# A nanobody against a DUF1934 protein from Sharpea

The target is a DUF1934 domain-containing protein from Sharpea, possibly just one domain of it.

Target sequence: MNKKYIYKSVINHGSFKESVSYEEKGKYHYDQGNHVVKFVSNGEKFEISYNDHHVSLKHGQSNLFLSTFEEIENDYVTQYGVMHLTTRVLKLESAENKLSLIYELVVQGEVVSTVYIMLRGQELSDEA

Starting nanobody (VHH): QVQLQESGGGLVQAGGSLRLSCAASGSTSLILGTGWYRQAPGKQRELLASITFTGRIDYADSVKDRFTISRDNAKNTVYLQINSLKPEDTAVYYCNSAVLRLFKPPRDYWGQGTQVTVSS

Backbone model:
């Protein structure tokens, strides 16, 4: 099912703040209790799978997992080694046309970033 | 968005020492790791030493006993102390930082380089 998606994120790194916004045509399906959204922005594929308790954010070969039930360790591969960063969900609101998510990135017990994500889906006009 | 600037290079006699600095500006709170490299004319760039966000340090065998990497988080600066210098250490020295990006692999940023010339 094709929809127009608005994706926004704000990333707070203490004294520095980054924001990203995408507006793209994307595809929706529902699979085994998850809302699944796929879109392409700037030639890069995004896949977002979510429900009331879990979010999986995929971009290329990178994958980020979040859960309201537990903190999850995510690995970031660099030429200097694998870095283990933990996600901690603060707020998650889930619907077919909406994902609203706040989470923290934690390293060795210290919060290093807070991330705000909003995803909204709108019906496409078939006349275009 | 991250800028790296090397400094501290120059001309030095064999057996001497220099301290190289890699100063980061911009979004420096998300640097996962920093490495020092060198490249002599006609040679490939080689990794000499690295330090990660958690403090893990690694050295190339060729420099392990002579080079020391360290970090000052208050100044957002990574240092390379290079001791007992030899003419074969003559090269441009570069720093590289791997910077965290959400939903994407970390991105590498390179400095412009600083020349080290060791005279016999």
């Amino acid at each position: 099912m094709n929809k127009k998606y608005i994706y926004k994120s704000v990333i707070n790194h203490g004294s520095f703040k980054e924001s990203v916004s995408y507006e793209e045509k994307g595809k929706y399906h529902y699979d085994q209790g998850n809302h699944v959204v796929k879109f392409v922005s700037n030639g890069e594929k995004f896949e977002i799978s979510y429900n009331d308790h879990h979010v999986s954010l995929k971009h290329g070969q990178s994958n980020l997992f979040l859960s309201t039930f537990e903190e999850i360790e995510n690995d970031y591969v660099t030429q200097y080694g694998v870095m283990h960063l933990t996600t901690r969900v603060l707020k998650l609101e889930s619907a077919e046309n909406k994902l609203s998510l706040i989470y923290e990135l934690v390293v060795q017990g210290e919060v290093v970033s807070t991330v705000y994500i909003m995803l909204r889906g709108q019906e496409l006009s078939d006349e275009a | 968005q991250v800028q790296l600037q090397e400094s501290g290079g120059g001309l030095v006699q064999a057996g001497g020492s220099l301290r190289l600095s890699c100063a980061a500006s911009g979004s420096t709170s998300l640097i996962l790791g920093t490495g020092w490299y060198r490249q002599a004319p006609g040679k490939q760039r080689e990794l000499l030493a690295s330090i990660t966000f958690t403090g893990r340090i690694d050295y190339a065998d060729s420099v392990k006993d002579r080079f020391t990497i360290s970090r000052d988080n208050a100044k957002n600066t990574v240092y390379l102390q290079i001791n007992s210098l030899k003419p074969e250490d003559t090269a441009v020295y570069y720093c590289n930082s791997a910077v965290l990006r959400l939903f994407k692999p970390p991105r590498d940023y390179w400095g412009q380089g600083t020349q080290v010339t060791v005279s016999s």

The site is mostly β-strand and includes Leu57, His59, Leu64, Tyr76, Thr78, Met83, Leu85, Val107, Glu110 and Val112, with His13, Gln79 and Tyr80 in loops. Numbering is sequential along each chain and follows no antibody scheme.

Every structure and binding effect described here is predicted by computation, not measured. Each round changes the binder and compares it with the template, the best design so far.

## Round 1: Positions 35 and 102

Glycine 35 to alanine (CDR1) and leucine 102 to arginine (CDR3) together have a strongly negative predicted effect. In the template, Gly35 forms a backbone hydrogen bond to target Tyr80, and Leu102 rests against target Ile11 and Val115. The variant cannot be placed reliably. A charge on that nonpolar patch may be costly, though the added methyl at 35 could also contribute.

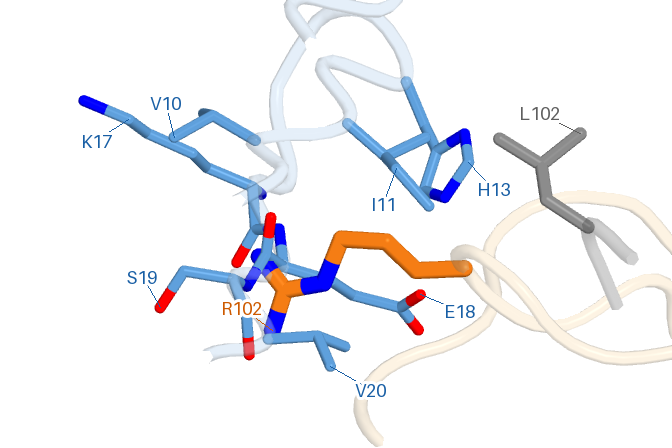
Leucine 102 to arginine, laid onto the template's pose near target Ile11, His13 and Val20, with the old side chain gray, the new one orange and the target blue. Throughout, dashed lines are the polar contacts of just the one model drawn; the text follows the consensus of the predictions, so the two can differ.

## Round 2: Position 33

Glycine 33 to proline, in CDR1, is strongly disfavored by the calculation. Gly33 only grazes target Tyr80, and the variant has no dependable pose. Proline restricts the backbone and removes its amide hydrogen, so it may distort the loop.

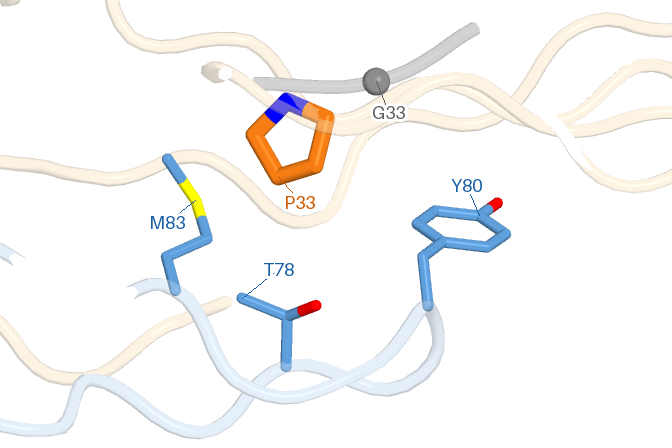
Glycine 33 to proline, near target Thr78, Tyr80 and Met83.

## Round 3: Positions 53 and 100

For phenylalanine 53 to tyrosine (CDR2) with leucine 100 to isoleucine (CDR3), the predicted effect is negative. Phe53 lies against target Val107, and Leu100 against target Tyr76 and Leu85. The new binding geometry is uncertain. Either an added hydroxyl or branching nearer the backbone could disturb these hydrophobic contacts.

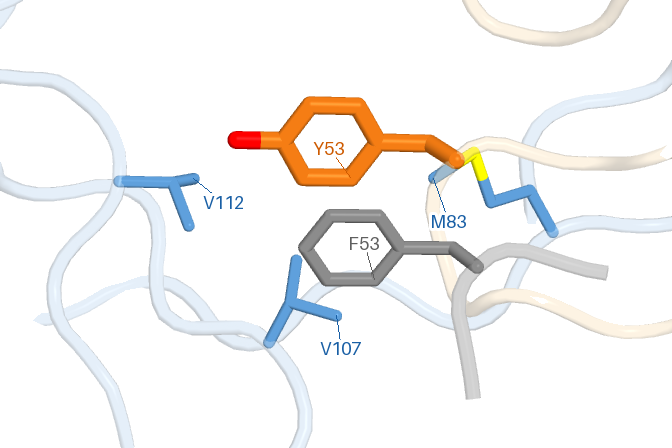
Phenylalanine 53 to tyrosine, near target Met83, Val107 and Val112.

## Round 4: Positions 30 and 32

Leucine 30 to serine and leucine 32 to tyrosine, both in CDR1, are disfavored by the calculation. Leu30 contacts target His13, while Leu32 sits on target Thr78 and Met83. No trustworthy pose emerges. Serine gives up nonpolar surface and tyrosine demands more room, and either could be responsible.

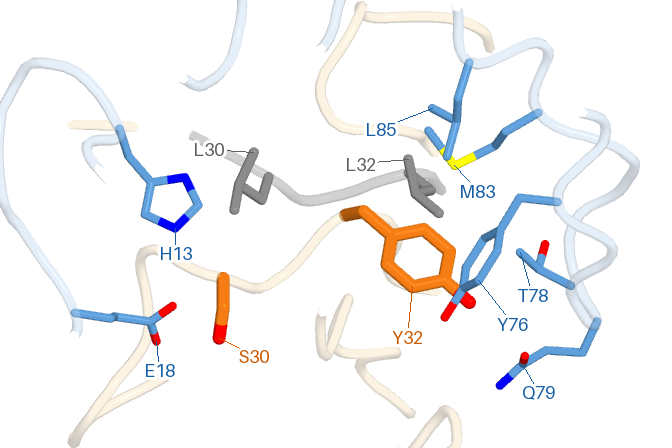
Leucine 30 to serine and leucine 32 to tyrosine, near target His13, Thr78 and Met83.

## Round 5: Position 52

Threonine 52 to isoleucine, in CDR2, is predicted to be neutral, and the template stays. Both β-branched side chains touch target Met83, suggesting that the hydroxyl matters little. Elsewhere, binder Phe103 trades target Ile117 for Phe46.

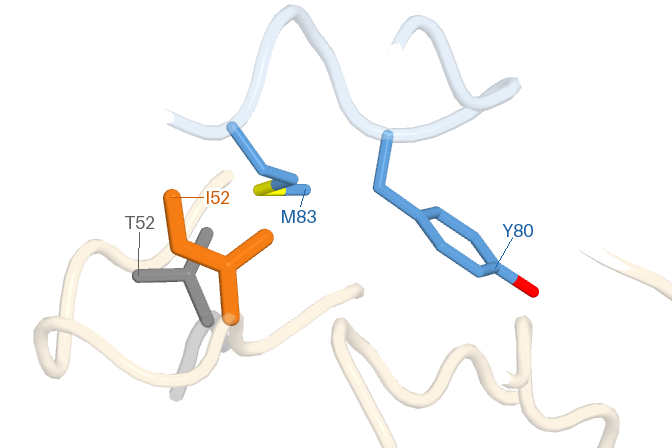
Threonine 52 to isoleucine, near target Tyr80 and Met83.

## Round 6: Positions 29 and 33

Serine 29 to arginine and glycine 33 to alanine, both in CDR1, have a positive predicted effect and enter the template. Where Ser29 merely brushes target His13, Arg29 reaches far enough to hydrogen-bond to the backbone of target His13 and Val111. Ala33 turns a glancing contact with target Tyr80 into packing, using a methyl group without proline's constraint.

These gains apparently outweigh the loss of binder Leu32's contact with target Thr78 and of the backbone hydrogen bonds from binder Gly35 and Asn96 to Tyr80. Neither substitution can be credited alone.

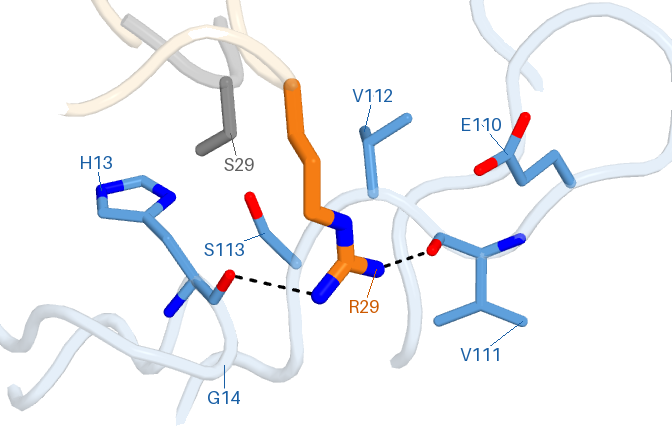
Serine 29 to arginine, near target His13, Glu110 and Val111.

## Round 7: Positions 30 and 57

The calculation disfavors leucine 30 to glycine (CDR1) combined with isoleucine 57 to lysine (CDR2). Leu30's packing against target His13 dwindles to faint contact with His13 and Val112, and binder Arg29 loses both hydrogen bonds to the target backbone. Neither residue at 57 touches the target consistently, which points toward position 30.

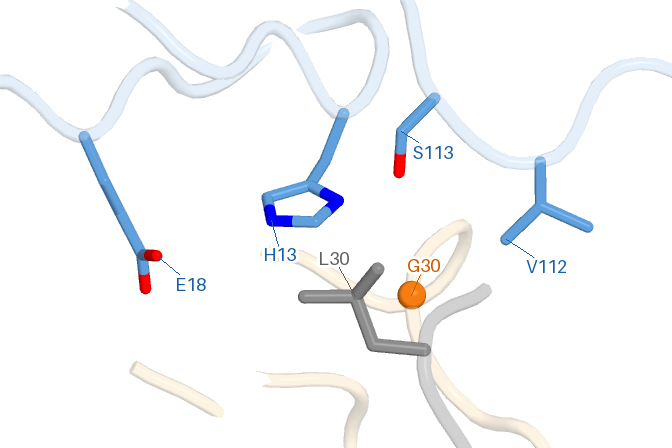
Leucine 30 to glycine, near target His13 and Val112.

## Round 8: Position 30

With leucine 30 to glycine alone, the predicted effect is again negative, so Lys57 is not needed to explain the previous result. Packing on target His13 fades as before, and Arg29 loses its bond to that residue's backbone. Leucine probably both supplies contact surface and steadies its neighbor.

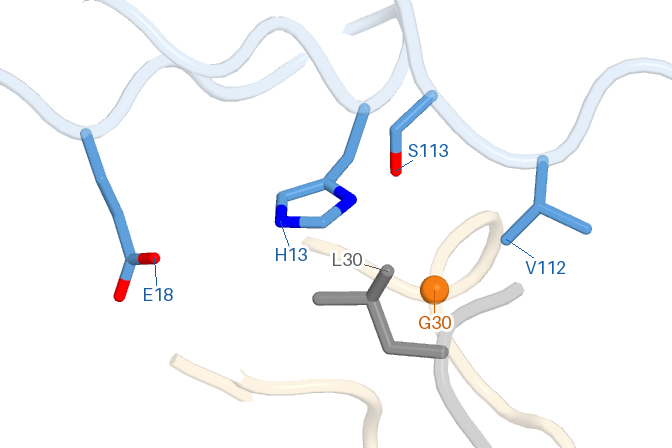
The single substitution leucine 30 to glycine, near target His13, Val112 and Ser113.

## Round 9: Positions 32 and 108

Leucine 32 to phenylalanine (CDR1) with aspartate 108 to leucine (CDR3) is heavily disfavored by the calculation. In this template, Leu32 contacts target Tyr76 and Met83, and Asp108 hydrogen-bonds to target Gln79. The variant's placement is unreliable. A ring may fit poorly at 32, but a bulky nonpolar group at 108 could also be responsible.

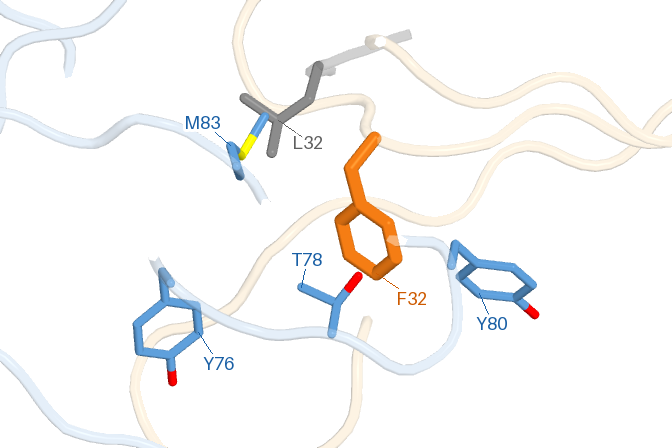
Leucine 32 to phenylalanine, near target Tyr76, Thr78 and Met83.

## Round 10: Positions 29 and 100

Arginine 29 to serine (CDR1) and leucine 100 to proline (CDR3) give a large negative predicted effect. Ser29 loses the hydrogen bonds to target His13 and Val111 and only skims Val112. Pro100 keeps leucine's contact with target Tyr76, but nearby Leu102 leaves target Val115. Binder Phe103 gains packing on target Tyr7 and a backbone hydrogen bond to His59, evidently too little to compensate. Lost reach at 29 and a constrained CDR3 are both plausible causes.

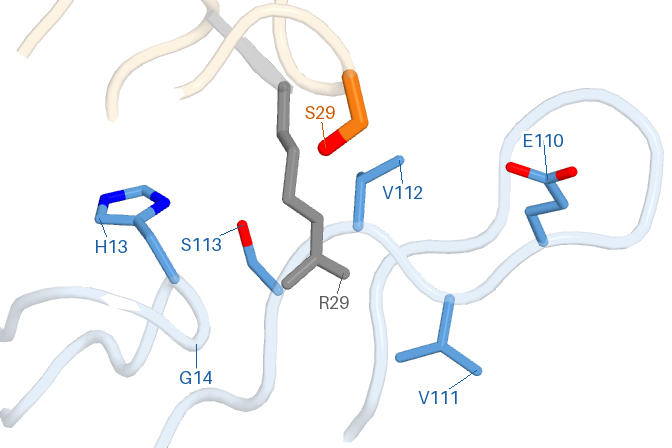
Arginine 29 to serine, near target His13, Val111 and Val112.

## Round 11: Position 108

Aspartate 108 to glycine, in CDR3, is favored by the calculation and joins the template. The hydrogen bond to target Gln79 disappears, Gly108 makes no lasting contact, and the pose shifts. Binder Arg29 exchanges its backbone partners for packing and a salt bridge with target Glu110. Binder Leu30 leaves target His13, and the framework's Gln1 settles against target Phe16.

The benefit seems indirect: removing the side chain, or loosening the backbone, may let the whole nanobody sit better.

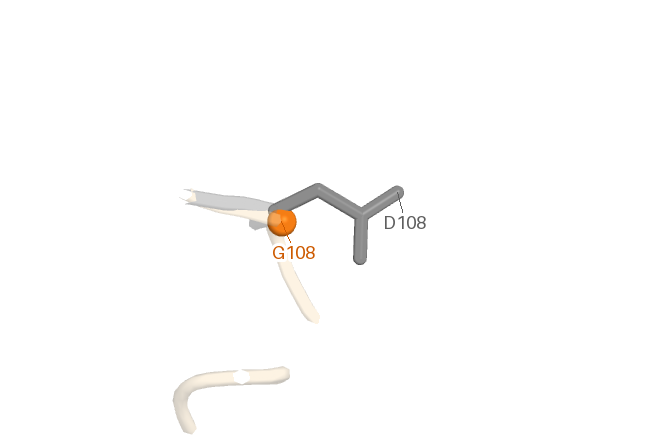
Aspartate 108 to glycine, with the old binder laid onto the new pose and no target residue close enough to draw.

## Round 12: Position 32

The predicted effect of leucine 32 to tryptophan is strongly negative. Leu32 now nestles against target Thr78, Tyr80 and Met83, whereas the variant finds no convincing pose. This single substitution suggests that the spot cannot take a large ring, consistent with the pairs containing tyrosine and phenylalanine.

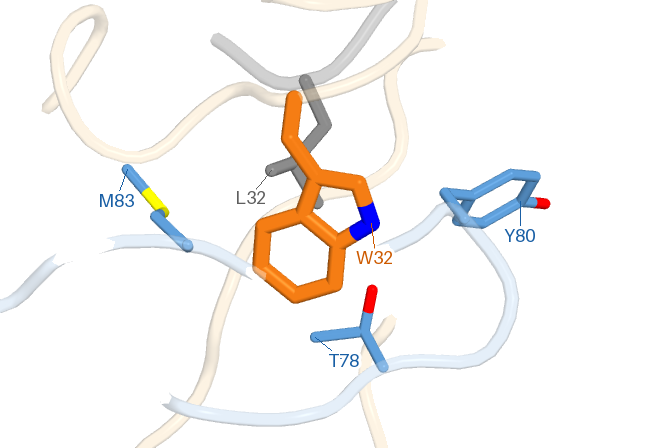
Leucine 32 to tryptophan, near target Thr78, Tyr80 and Met83.

## Round 13: Positions 102 and 103

Leucine 102 to arginine and phenylalanine 103 to alanine, both in CDR3, are sharply disfavored by the calculation. Leu102 lies on target Leu64, Tyr76 and Leu105. Phe103 contacts target Leu57, His59, Ser62, Leu64 and Tyr76, with backbone hydrogen bonds to His59 and Tyr76. The variant cannot be positioned with confidence. Adding a charge while removing a ring probably undoes a hydrophobic anchor, though their separate costs are unknown.

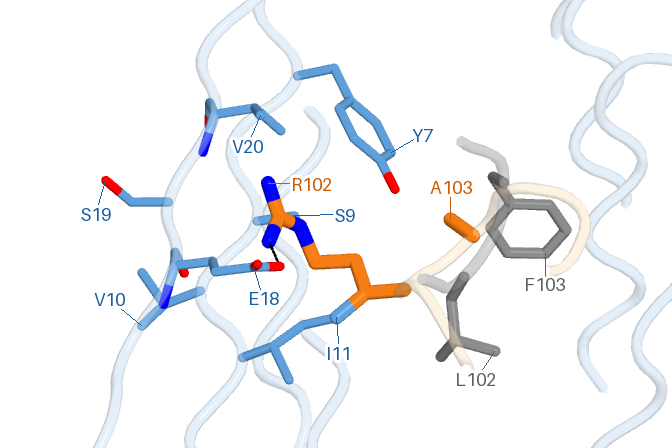
Leucine 102 to arginine and phenylalanine 103 to alanine, with target Tyr7, Ile11 and Val20.

## Round 14: Position 100

Leucine 100 to phenylalanine has essentially no predicted effect and is not kept. The ring retains target Tyr76 and Leu85 and adds Met83, while binder Pro106 gains target Tyr80. However, binder Leu32 loses Met83 and Leu102 loses target Leu105. The extra bulk appears simply to redistribute the packing.

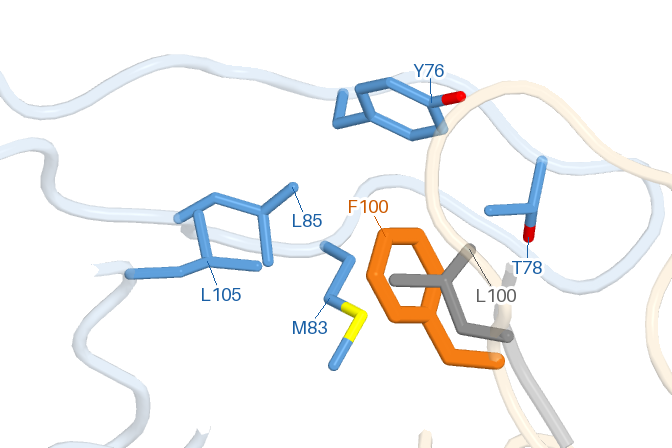
Leucine 100 to phenylalanine, near target Tyr76, Met83 and Leu85.

## Round 15: Position 29

For arginine 29 to lysine the calculation is indifferent, and arginine stays. Both long side chains lie along target Val107, Glu110 and Val112. Lysine replaces the Glu110 salt bridge with a hydrogen bond to target Gln108, so that particular bridge seems dispensable.

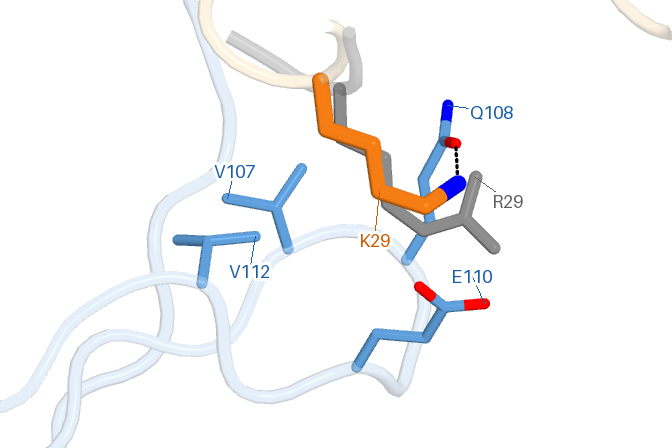
Arginine 29 to lysine, near target Val107, Gln108, Glu110 and Val112.

## Round 16: Positions 29 and 32

Arginine 29 to histidine with leucine 32 to asparagine has a strongly negative predicted effect. His29 keeps arginine's packing and hydrogen-bonds to target Gln108 and Glu110 in place of the salt bridge. Asn32 keeps target Tyr80 but loses Thr78 and Met83. A polar amide in leucine's place is the likelier problem, although histidine's weaker charge may contribute.

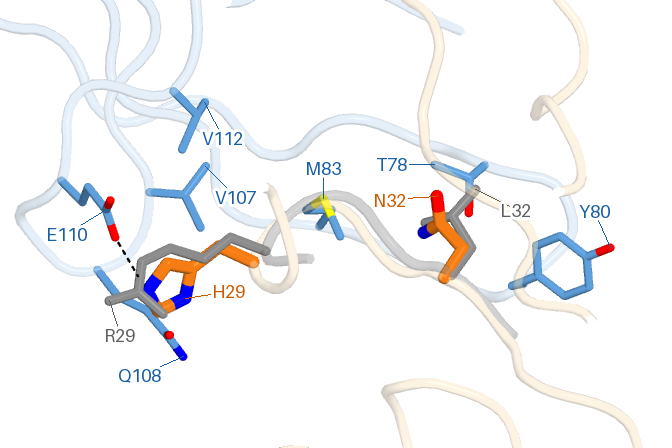
Arginine 29 to histidine and leucine 32 to asparagine, near target Thr78, Tyr80, Met83 and Glu110.

## What the target wants from a binder

The best design comes from round 11 and carries serine 29 to arginine, glycine 33 to alanine and aspartate 108 to glycine. The calculation favors it strongly over the start and models its interface with confidence.

Final sequence: QVQLQESGGGLVQAGGSLRLSCAASGSTRLILATGWYRQAPGKQRELLASITFTGRIDYADSVKDRFTISRDNAKNTVYLQINSLKPEDTAVYYCNSAVLRLFKPPRGYWGQGTQVTVSS

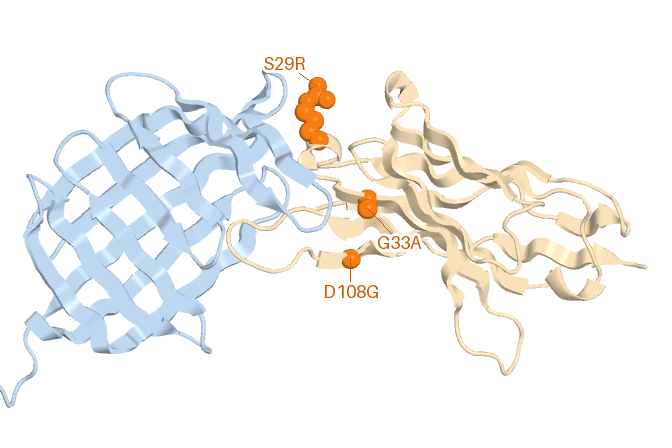
The final complex, with the target pale blue, the binder pale orange and the side chains that differ from the start as orange spheres.

The predictions favor a largely hydrophobic interface. In CDR3, Leu100, Leu102 and Phe103 cover the target surface around Leu57, Leu64, Tyr76 and Leu85, and phenylalanine serves equally at 100. Binder Leu32, Ala33, Thr52, Phe53 and Ala98 gather around target Tyr80. Position 32 appears to need a medium-sized aliphatic side chain, while 52 accepts threonine or isoleucine.

Near target Glu110, the predictions favor a long, positive side chain at binder position 29, with leucine retained at 30. At 108 they prefer glycine to aspartate, despite the lost hydrogen bond.

They argue against proline at 33, glycine at 30 and tryptophan at 32. On the weaker evidence of paired substitutions, they also discourage other rings or asparagine at 32, isoleucine or proline at 100, arginine at 102 and alanine at 103.